The starting design is an antibody Fv against a DUF1488 family protein from Comamonadaceae.

Target sequence: MASLSISNAVAGLDGIEFTGTAGALQQRFVLYRDGLEDLEYQLFETDEALMQAFLRHKLHIAKVAAKALDEGKAGPRMIVLQSLLL

Starting design: VH: EVQLVESGGGLVKPGGSLRLSCAASGFTFSFHVMNWVRQAPGKGLEWVGRIHPDPDDAPTDYAAPVKGRFTISRDDSKNTLYLQMNSLKSEDTAVYYCTTRDPDLLTGPIKDYWGQGTLVTVSS VL: QSVLTQPPSVSGAPGQRVTISCTGSSSNIVLKSRIYWYQQLPGTAPKLIIYGNSNRASGVPDRFSASKSGPSASLAITGLQAEDEADYYCQSFGSSLGSYLVFGTGTKVTVL

Computed backbone of the complex, before any changes:
């Protein structure tokens, strides 16, 4: 599994949008806030709280994002990372 | 196979101390928020406290009845969660569970993991 | 003081439908939280069956369903089976009160 670095993380209403870089490949991702809220057993009422939660789980998120790239999901659209949406 | 196994329970007198352990396997322990939940005999579930993932200084939160008496810690190199219980009272008598949620960030749905529990009896 | 109140018990015959209510001592505890449901079979640890108000956890049969309406949440079990005899707990977030997991008072389901 190629290592993935995260940059340009932005908190928003739906969650965190970020760029994952693995070698020469750059990909935009969105992680829905519900996933982080369930990981931490709480709602996040400010963008700062949501970003702090993102940072606490950054290694986990980077591994999940790298797995999505290994599965060939790279493309012009954002990759959606979700654990609670069906 | 995911396992959580609590140990260290037993009989202790009021004012005493006890340390519980929760040994984890089958998942990446260092990624998880870990919780202690207790259940007094014949009663409902009560959250005790939690510890976040963080290799340097993992934040903790505690329920009011145990704050200042109980301390949660983790050793990610040993995949082990701890609960140090000091100044024990009869109302601390319960089965103590460790538990966590494992949301699959690619697919959902959520799984949860619970140990079988360890009994702590605080009695004269 | 945050309390999630459930009926102490409900009962039904095999094949019937039972419902379990979960009502907060203040409307905000349910309105401003996602609600989870746990099943606890006798002598065992609790098991998550519903997350995020209405989503079934992995491996939970579709005869279990849940909803949230206003200040109340509800769990329904249709096609009641003997194996459903257990204690059931709702759970909310409770961060404003120094608790992050607030469990309901519990409901014993009896299969007649």
């Amino acid at each position: 599994m190629a290592s993935l670095s995260i940059s340009n993380a932005v908190a928003g209403l739906d969650g965190i949008e970020f760029t994952g870089t693995a070698g020469a490949l750059q990909q935009r991702f969105v992680l829905y806030r519900d996933g982080l809220e369930d990981l931490e057993y709480q709602l996040f009422e400010t963008d700062e709280a949501l970003m702090q939660a993102f940072l606490r789980h950054k290694l986990h998120i980077a591994k999940v994002a790298a797995k999505a790239l290994d599965e060939g999901k790279a493309g012009p659209r954002m990759i959606v990372l979700q654990s609670l949406l069906l | 196979e995911v396992q959580l196994v609590e140990s260290g329970g037993g009989l202790v007198k009021p004012g005493g101390s006890l340390r519980l352990s929760c040994a984890a396997s089958g998942f990446t322990f260092s990624f998880h928020v870990m919780n202690w939940v207790r259940q007094a005999p014949g009663k409902g579930l009560e959250w005790v406290g939690r510890i976040h993932p963080d290799p340097d200084d993992a934040p903790t939160d505690y329920a009011a009845p145990v704050k200042g008496r109980f301390t949660i810690s983790r050793d990610d190199s040993k995949n082990t969660l701890y609960l140090q219980m000091n100044s024990l009272k009869s109302e601390d008598t319960a089965v103590y569970y460790c538990t966590t949620r494992d949301p699959d960030l690619l697919t959902g749905p959520i799984k949860d993991y619970w140990g079988q529990g360890t009994l702590v009896t605080v009695s004269s | 003081q945050s309390v999630l109140t459930q009926p102490p018990s409900v009962s039904g015959a095999p094949g019937q439908r039972v419902t379990i209510s979960c009502t907060g001592s203040s409307s905000n505890i349910v309105l401003k939280s996602r609600i989870y449901w746990y099943q606890q079979l006798p002598g065992t640890a609790p098991k998550l069956i519903i997350y995020g108000n209405s989503n079934r956890a992995s491996g939970v049969p579709d005869r279990f369903s849940a909803s949230k309406s206003g200040p109340s949440a509800s769990l329904a079990i249709t096609g009641l089976q003997a194996e459903d005899e257990a204690d059931y707990y709702c759970q909310s977030f409770g961060s404003s009160l120094g608790s992050y997991l607030v469990f309901g008072t519990g409901t014993k389901v009896t299969v007649l």

Binder residues are marked HC (heavy chain) or LC (light chain) and numbered sequentially along each chain; unmarked residues belong to the target. Every structure and change in binding here is predicted, not measured.

Both chains surround the target's loop residue Y41, which hydrogen-bonds to HC N35 and the backbone of HC R101. LC R34 pairs with an acidic helix, while CDR-H1 and the leucines of CDR-H3 lie along the helical stretch from L59 to A68.

Q: HC R50, in CDR-H2, hydrogen-bonds to the backbone of E40. True or false: relative to the starting design, HC R50S is predicted to favor binding.

A: False; predicted binding is essentially unaffected. Serine makes no lasting contact and LC Y100 leaves Q42, so these interactions seem dispensable. The starting design remains the running best.

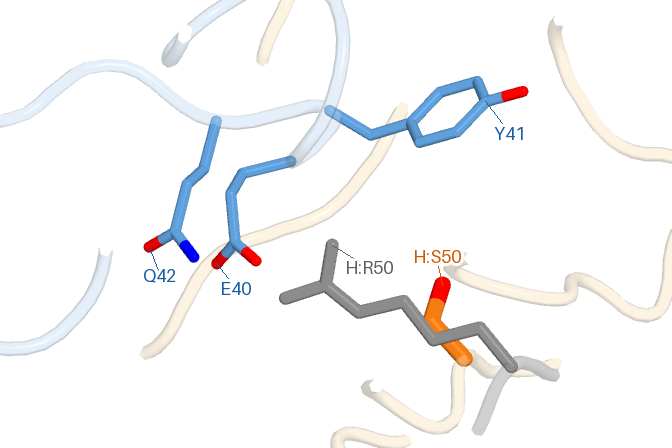
HC R50S near target E40, Y41 and Q42, with the old side chain gray, the new one orange and target residues blue. The close-ups each come from a single predicted structure, whose polar contacts are dashed; a bond that most other predictions lack is treated as absent in the text.

Q: HC I110, in CDR-H3, rests against D38. Does HC I110P do anything to predicted binding at all?

A: Not really, it's neutral. Proline gives up the contact, which apparently contributes little. The mutation is not kept.

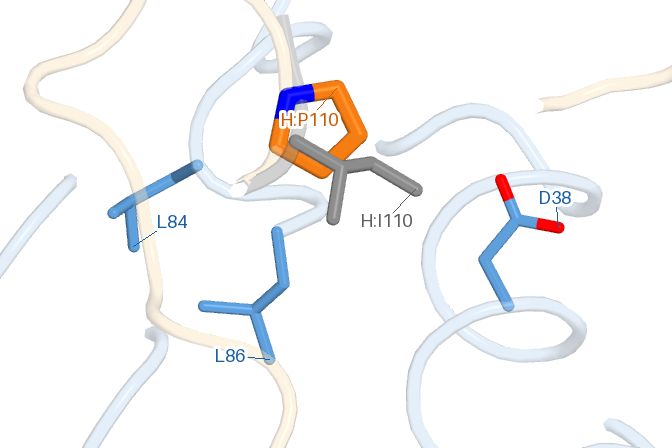
HC I110P with target D38, L84 and L86.

Q: HC D54, in CDR-H2, has no stable contact with the target. Does HC D54G make this a better predicted binder?

A: Yes, it does, and this becomes the running best. Glycine makes no contact either, but HC R50 gains a hydrogen bond to Q42 and LC Y51 moves from L84 to L85. Added flexibility, or one less negative charge facing an acidic surface, may explain the gain.

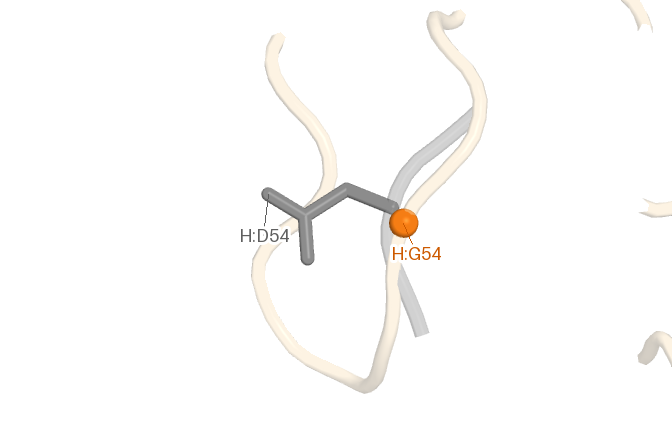
HC D54G, with no target residue close enough to draw.

Q: LC R34, in CDR-L1, forms salt bridges with D34, E37 and D38 and hydrogen-bonds to the backbone of D34. What does LC R34W do to the computed strength of the complex?

A: Weakens it, so arginine stays. Tryptophan manages only a hydrogen bond to E37. A neutral ring probably cannot replace a positive charge among clustered carboxylates.

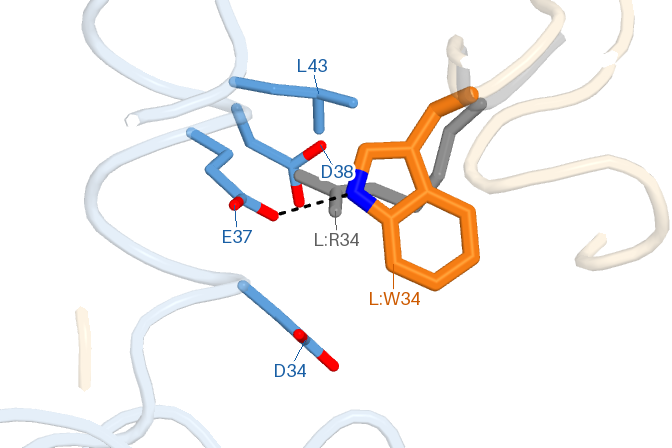
LC R34W with target D34, E37, D38 and L43.

Q: HC P103, in CDR-H3, sits against L39. What does HC P103F do to predicted binding?

A: Nothing notable, and proline stays. Phenylalanine reaches G35 and L84 as well as L39, but the wider contact brings no evident benefit.

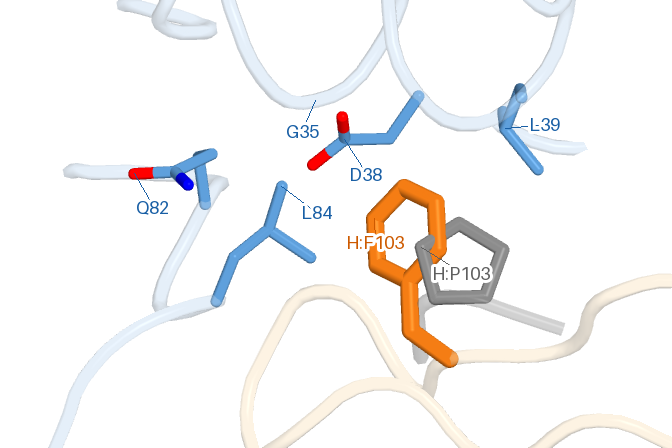
HC P103F with target G35, D38, L39, Q82 and L84.

Q: HC P53, in CDR-H2, leans on H57. True or false: relative to the running best, HC P53S is expected to favor binding.

A: False; predicted binding is about the same, and the mutation is dropped. Serine only grazes R56 and H57, and hydrogen bonds from HC R50 to Q42 and LC R34 to D34 disappear. None of the lost contacts appears essential.

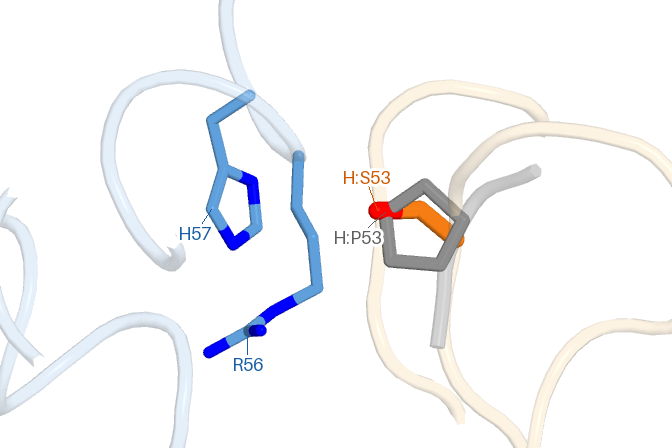
HC P53S with target R56 and H57.

Q: HC H32, in CDR-H1, makes no lasting contact, and LC K32, in CDR-L1, just brushes L43 and E45. Does HC H32Y/LC K32R do anything to predicted binding at all?

A: Yes, it strengthens it greatly, and both mutations join the running best. Tyrosine lies against H60, while arginine only skims L43. HC V33 gains contact with E40 and HC R101 a salt bridge to D38, though LC R34 loses its bridge to D34. Aromatic packing on H60 is a plausible cause, but neither mutation is tested alone.

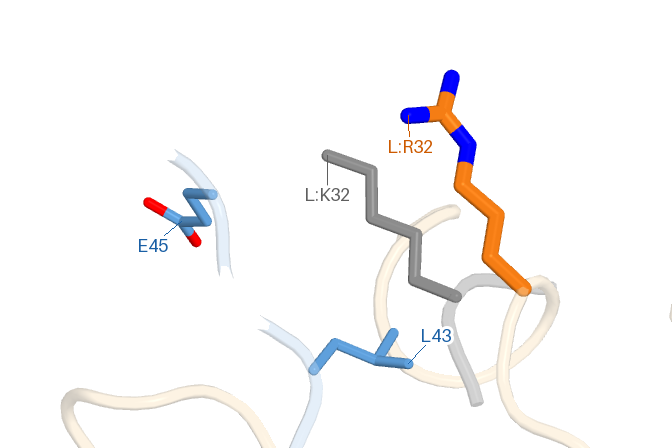
LC K32R with target L43 and E45.

Q: HC R101, in CDR-H3, now touches D38 and Y41, salt-bridging the former and bonding to the latter through its own backbone. Does HC R101L make this a better predicted binder?

A: No, it's no different, and arginine stays. Leucine preserves both interactions with Y41, suggesting that the lost salt bridge matters little.

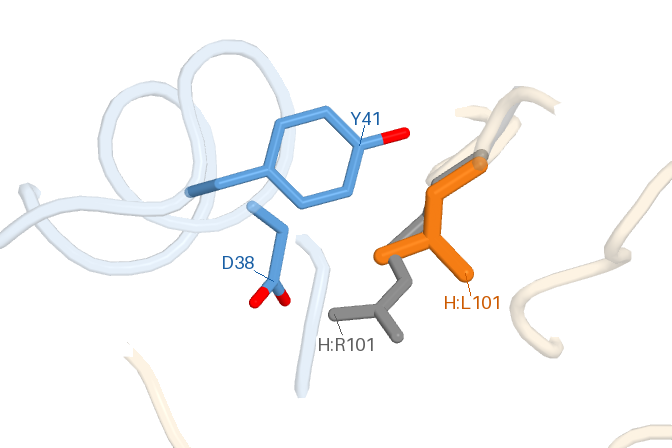
HC R101L with target D38 and Y41.

Q: HC R50 hydrogen-bonds to Q42 and the backbone of E40, and framework residue LC Y51 touches L84. What does HC R50Y/LC Y51D do to the modelled strength of the complex?

A: Weakens it severely, so the pair is discarded. The new tyrosine scarcely reaches E40 and Q42, and aspartate holds no contact. Since HC R50S was tolerated earlier, suspicion falls on placing aspartate near an acidic surface, but tyrosine's bulk could also be responsible.

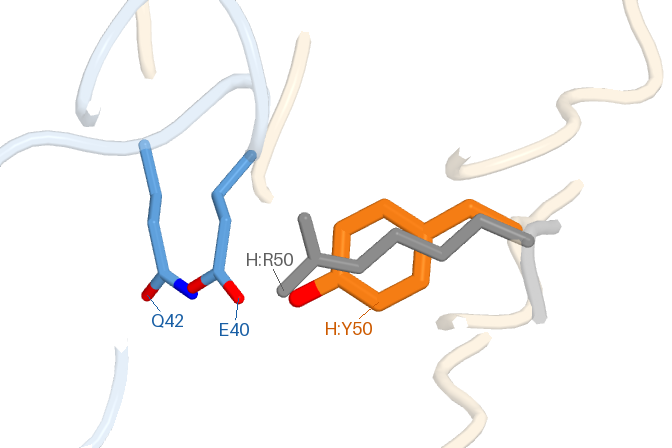
HC R50Y with target E40 and Q42.

Q: HC R101 still engages D38 and Y41. What does HC R101K do to predicted binding?

A: Nothing notable; it holds steady, and the running best is unchanged. Lysine loses the D38 bridge despite its charge, but keeps the packing and backbone bond with Y41. As with leucine, that seems sufficient.

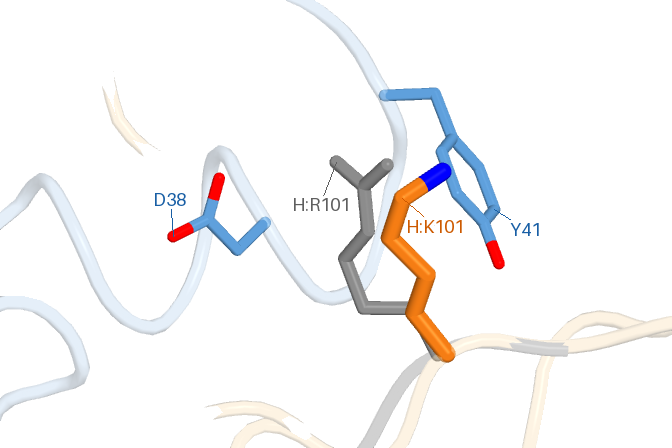
HC R101K with target D38 and Y41.

Q: HC L106, in CDR-H3, nestles against K67, A68 and K73. True or false: relative to the running best, HC L106K is predicted to favor binding.

A: False; it is predicted to disfavor binding strongly and is rejected. Lysine finds no stable partner, and the binder shifts on the target. Likely causes are lost nonpolar packing and repulsion from the target's lysines.

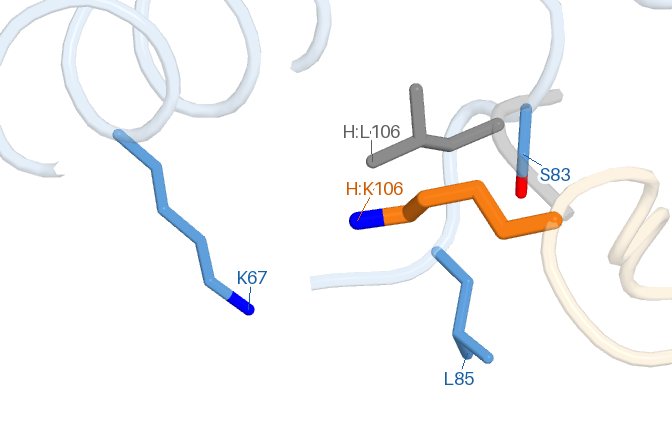
HC L106K with target K67, S83 and L85, the old binder laid onto the new pose.

Q: HC P109, in CDR-H3, has no regular contact with the target. Does HC P109I do anything to computed binding at all?

A: Yes, it strengthens it, and the mutation is carried forward. Isoleucine only brushes L85, but LC N55 now meets L85 and HC L106 regains V64, while the HC R101 bridge to D38 goes. The benefit may be indirect, with the loop settling better without proline's constraint.

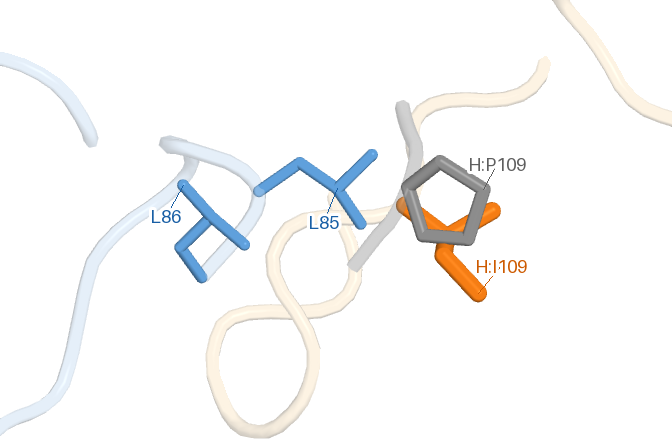
HC P109I with target L85 and L86.

Q: HC T107, in CDR-H3, lightly touches L84, L85 and L86. Does HC T107W make this a better predicted binder?

A: No, a worse one, so threonine stays. Tryptophan lies against K73, while HC L105 trades L31 for L39 and LC N55 loses L85. Accommodating the large ring probably disturbs neighboring packing.

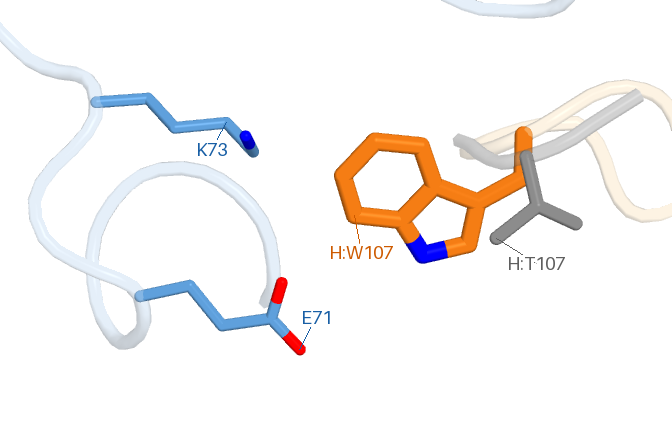
HC T107W with target E71 and K73.

Q: HC L105, in CDR-H3, fits among L31, G35 and V64 and shares a backbone hydrogen bond with Q82. What does HC L105V do to the predicted strength of the complex?

A: Weakens it sharply, and leucine is retained. Valine keeps only V64, the Q82 bond is lost, and HC L106 leaves V64 and A68. The shorter, beta-branched side chain apparently cannot reach deep enough to seat the loop.

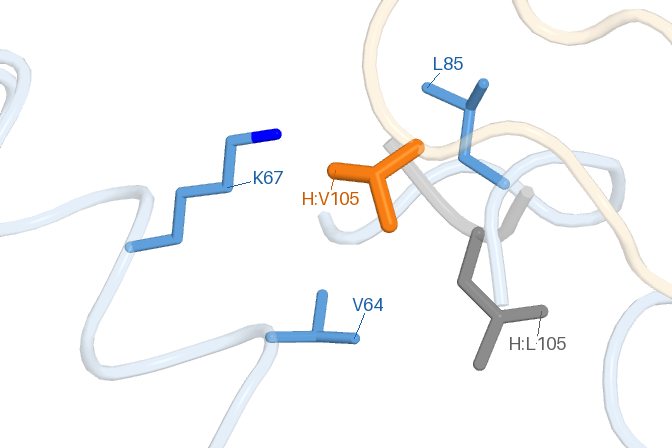
HC L105V with target V64, K67 and L85, the old binder laid onto the new pose.

Q: HC L106 now rests on V64, K67 and A68. What does HC L106F do to predicted binding?

A: It weakens it, and the mutation is dropped. Phenylalanine moves to K73 and L81 and forms a backbone bond with Q82, while HC L105 loses L31. Together with the lysine result, this suggests the site needs leucine's shape as well as its nonpolar character.

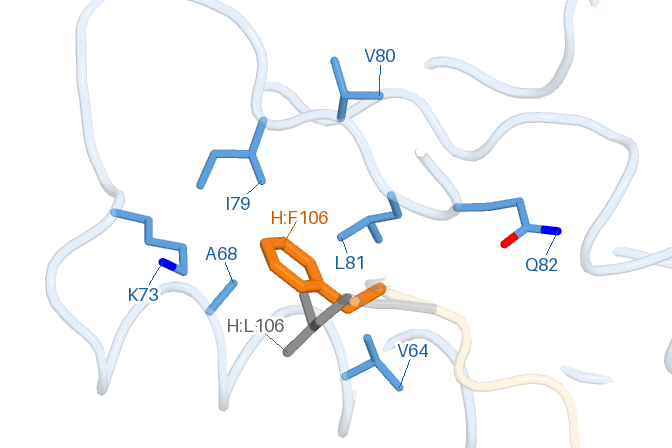
HC L106F with target residues including V64, A68, K73, L81 and Q82.

The best design overall carries HC H32Y/D54G/P109I and LC K32R. It is predicted to bind far better than the start, with a confidently modelled interface.

Final design: VH: EVQLVESGGGLVKPGGSLRLSCAASGFTFSFYVMNWVRQAPGKGLEWVGRIHPGPDDAPTDYAAPVKGRFTISRDDSKNTLYLQMNSLKSEDTAVYYCTTRDPDLLTGIIKDYWGQGTLVTVSS VL: QSVLTQPPSVSGAPGQRVTISCTGSSSNIVLRSRIYWYQQLPGTAPKLIIYGNSNRASGVPDRFSASKSGPSASLAITGLQAEDEADYYCQSFGSSLGSYLVFGTGTKVTVL

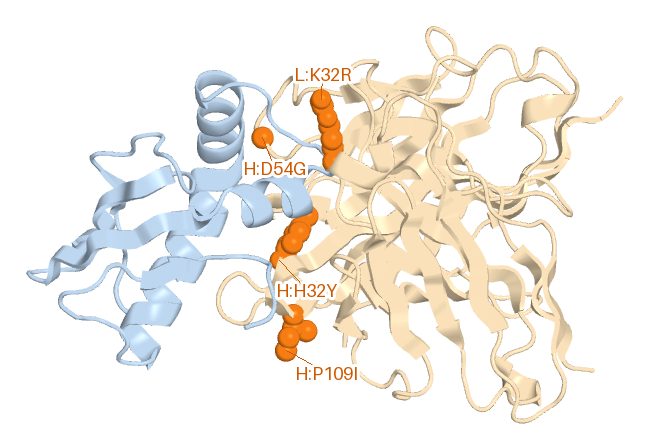
The whole final complex, with the target pale blue, the binder pale orange and side chains that differ from the start as orange spheres.

The predictions favor leucines at HC 105 and 106, fitted to the surface around L31, V64 and A68, and a positive side chain at LC 34 facing E37 and D38. Y41 stays enclosed by HC V33, HC N35, LC F93 and LC L101, with a backbone bond from HC 101, where arginine, lysine and leucine all serve. Around this core, the predictions favor glycine at HC 54, isoleucine at HC 109, and tyrosine at HC 32 together with arginine at LC 32. They disfavor shortening HC 105, putting lysine or a bulky ring at HC 106, placing tryptophan at HC 107 or LC 34, and combining tyrosine at HC 50 with aspartate at LC 51.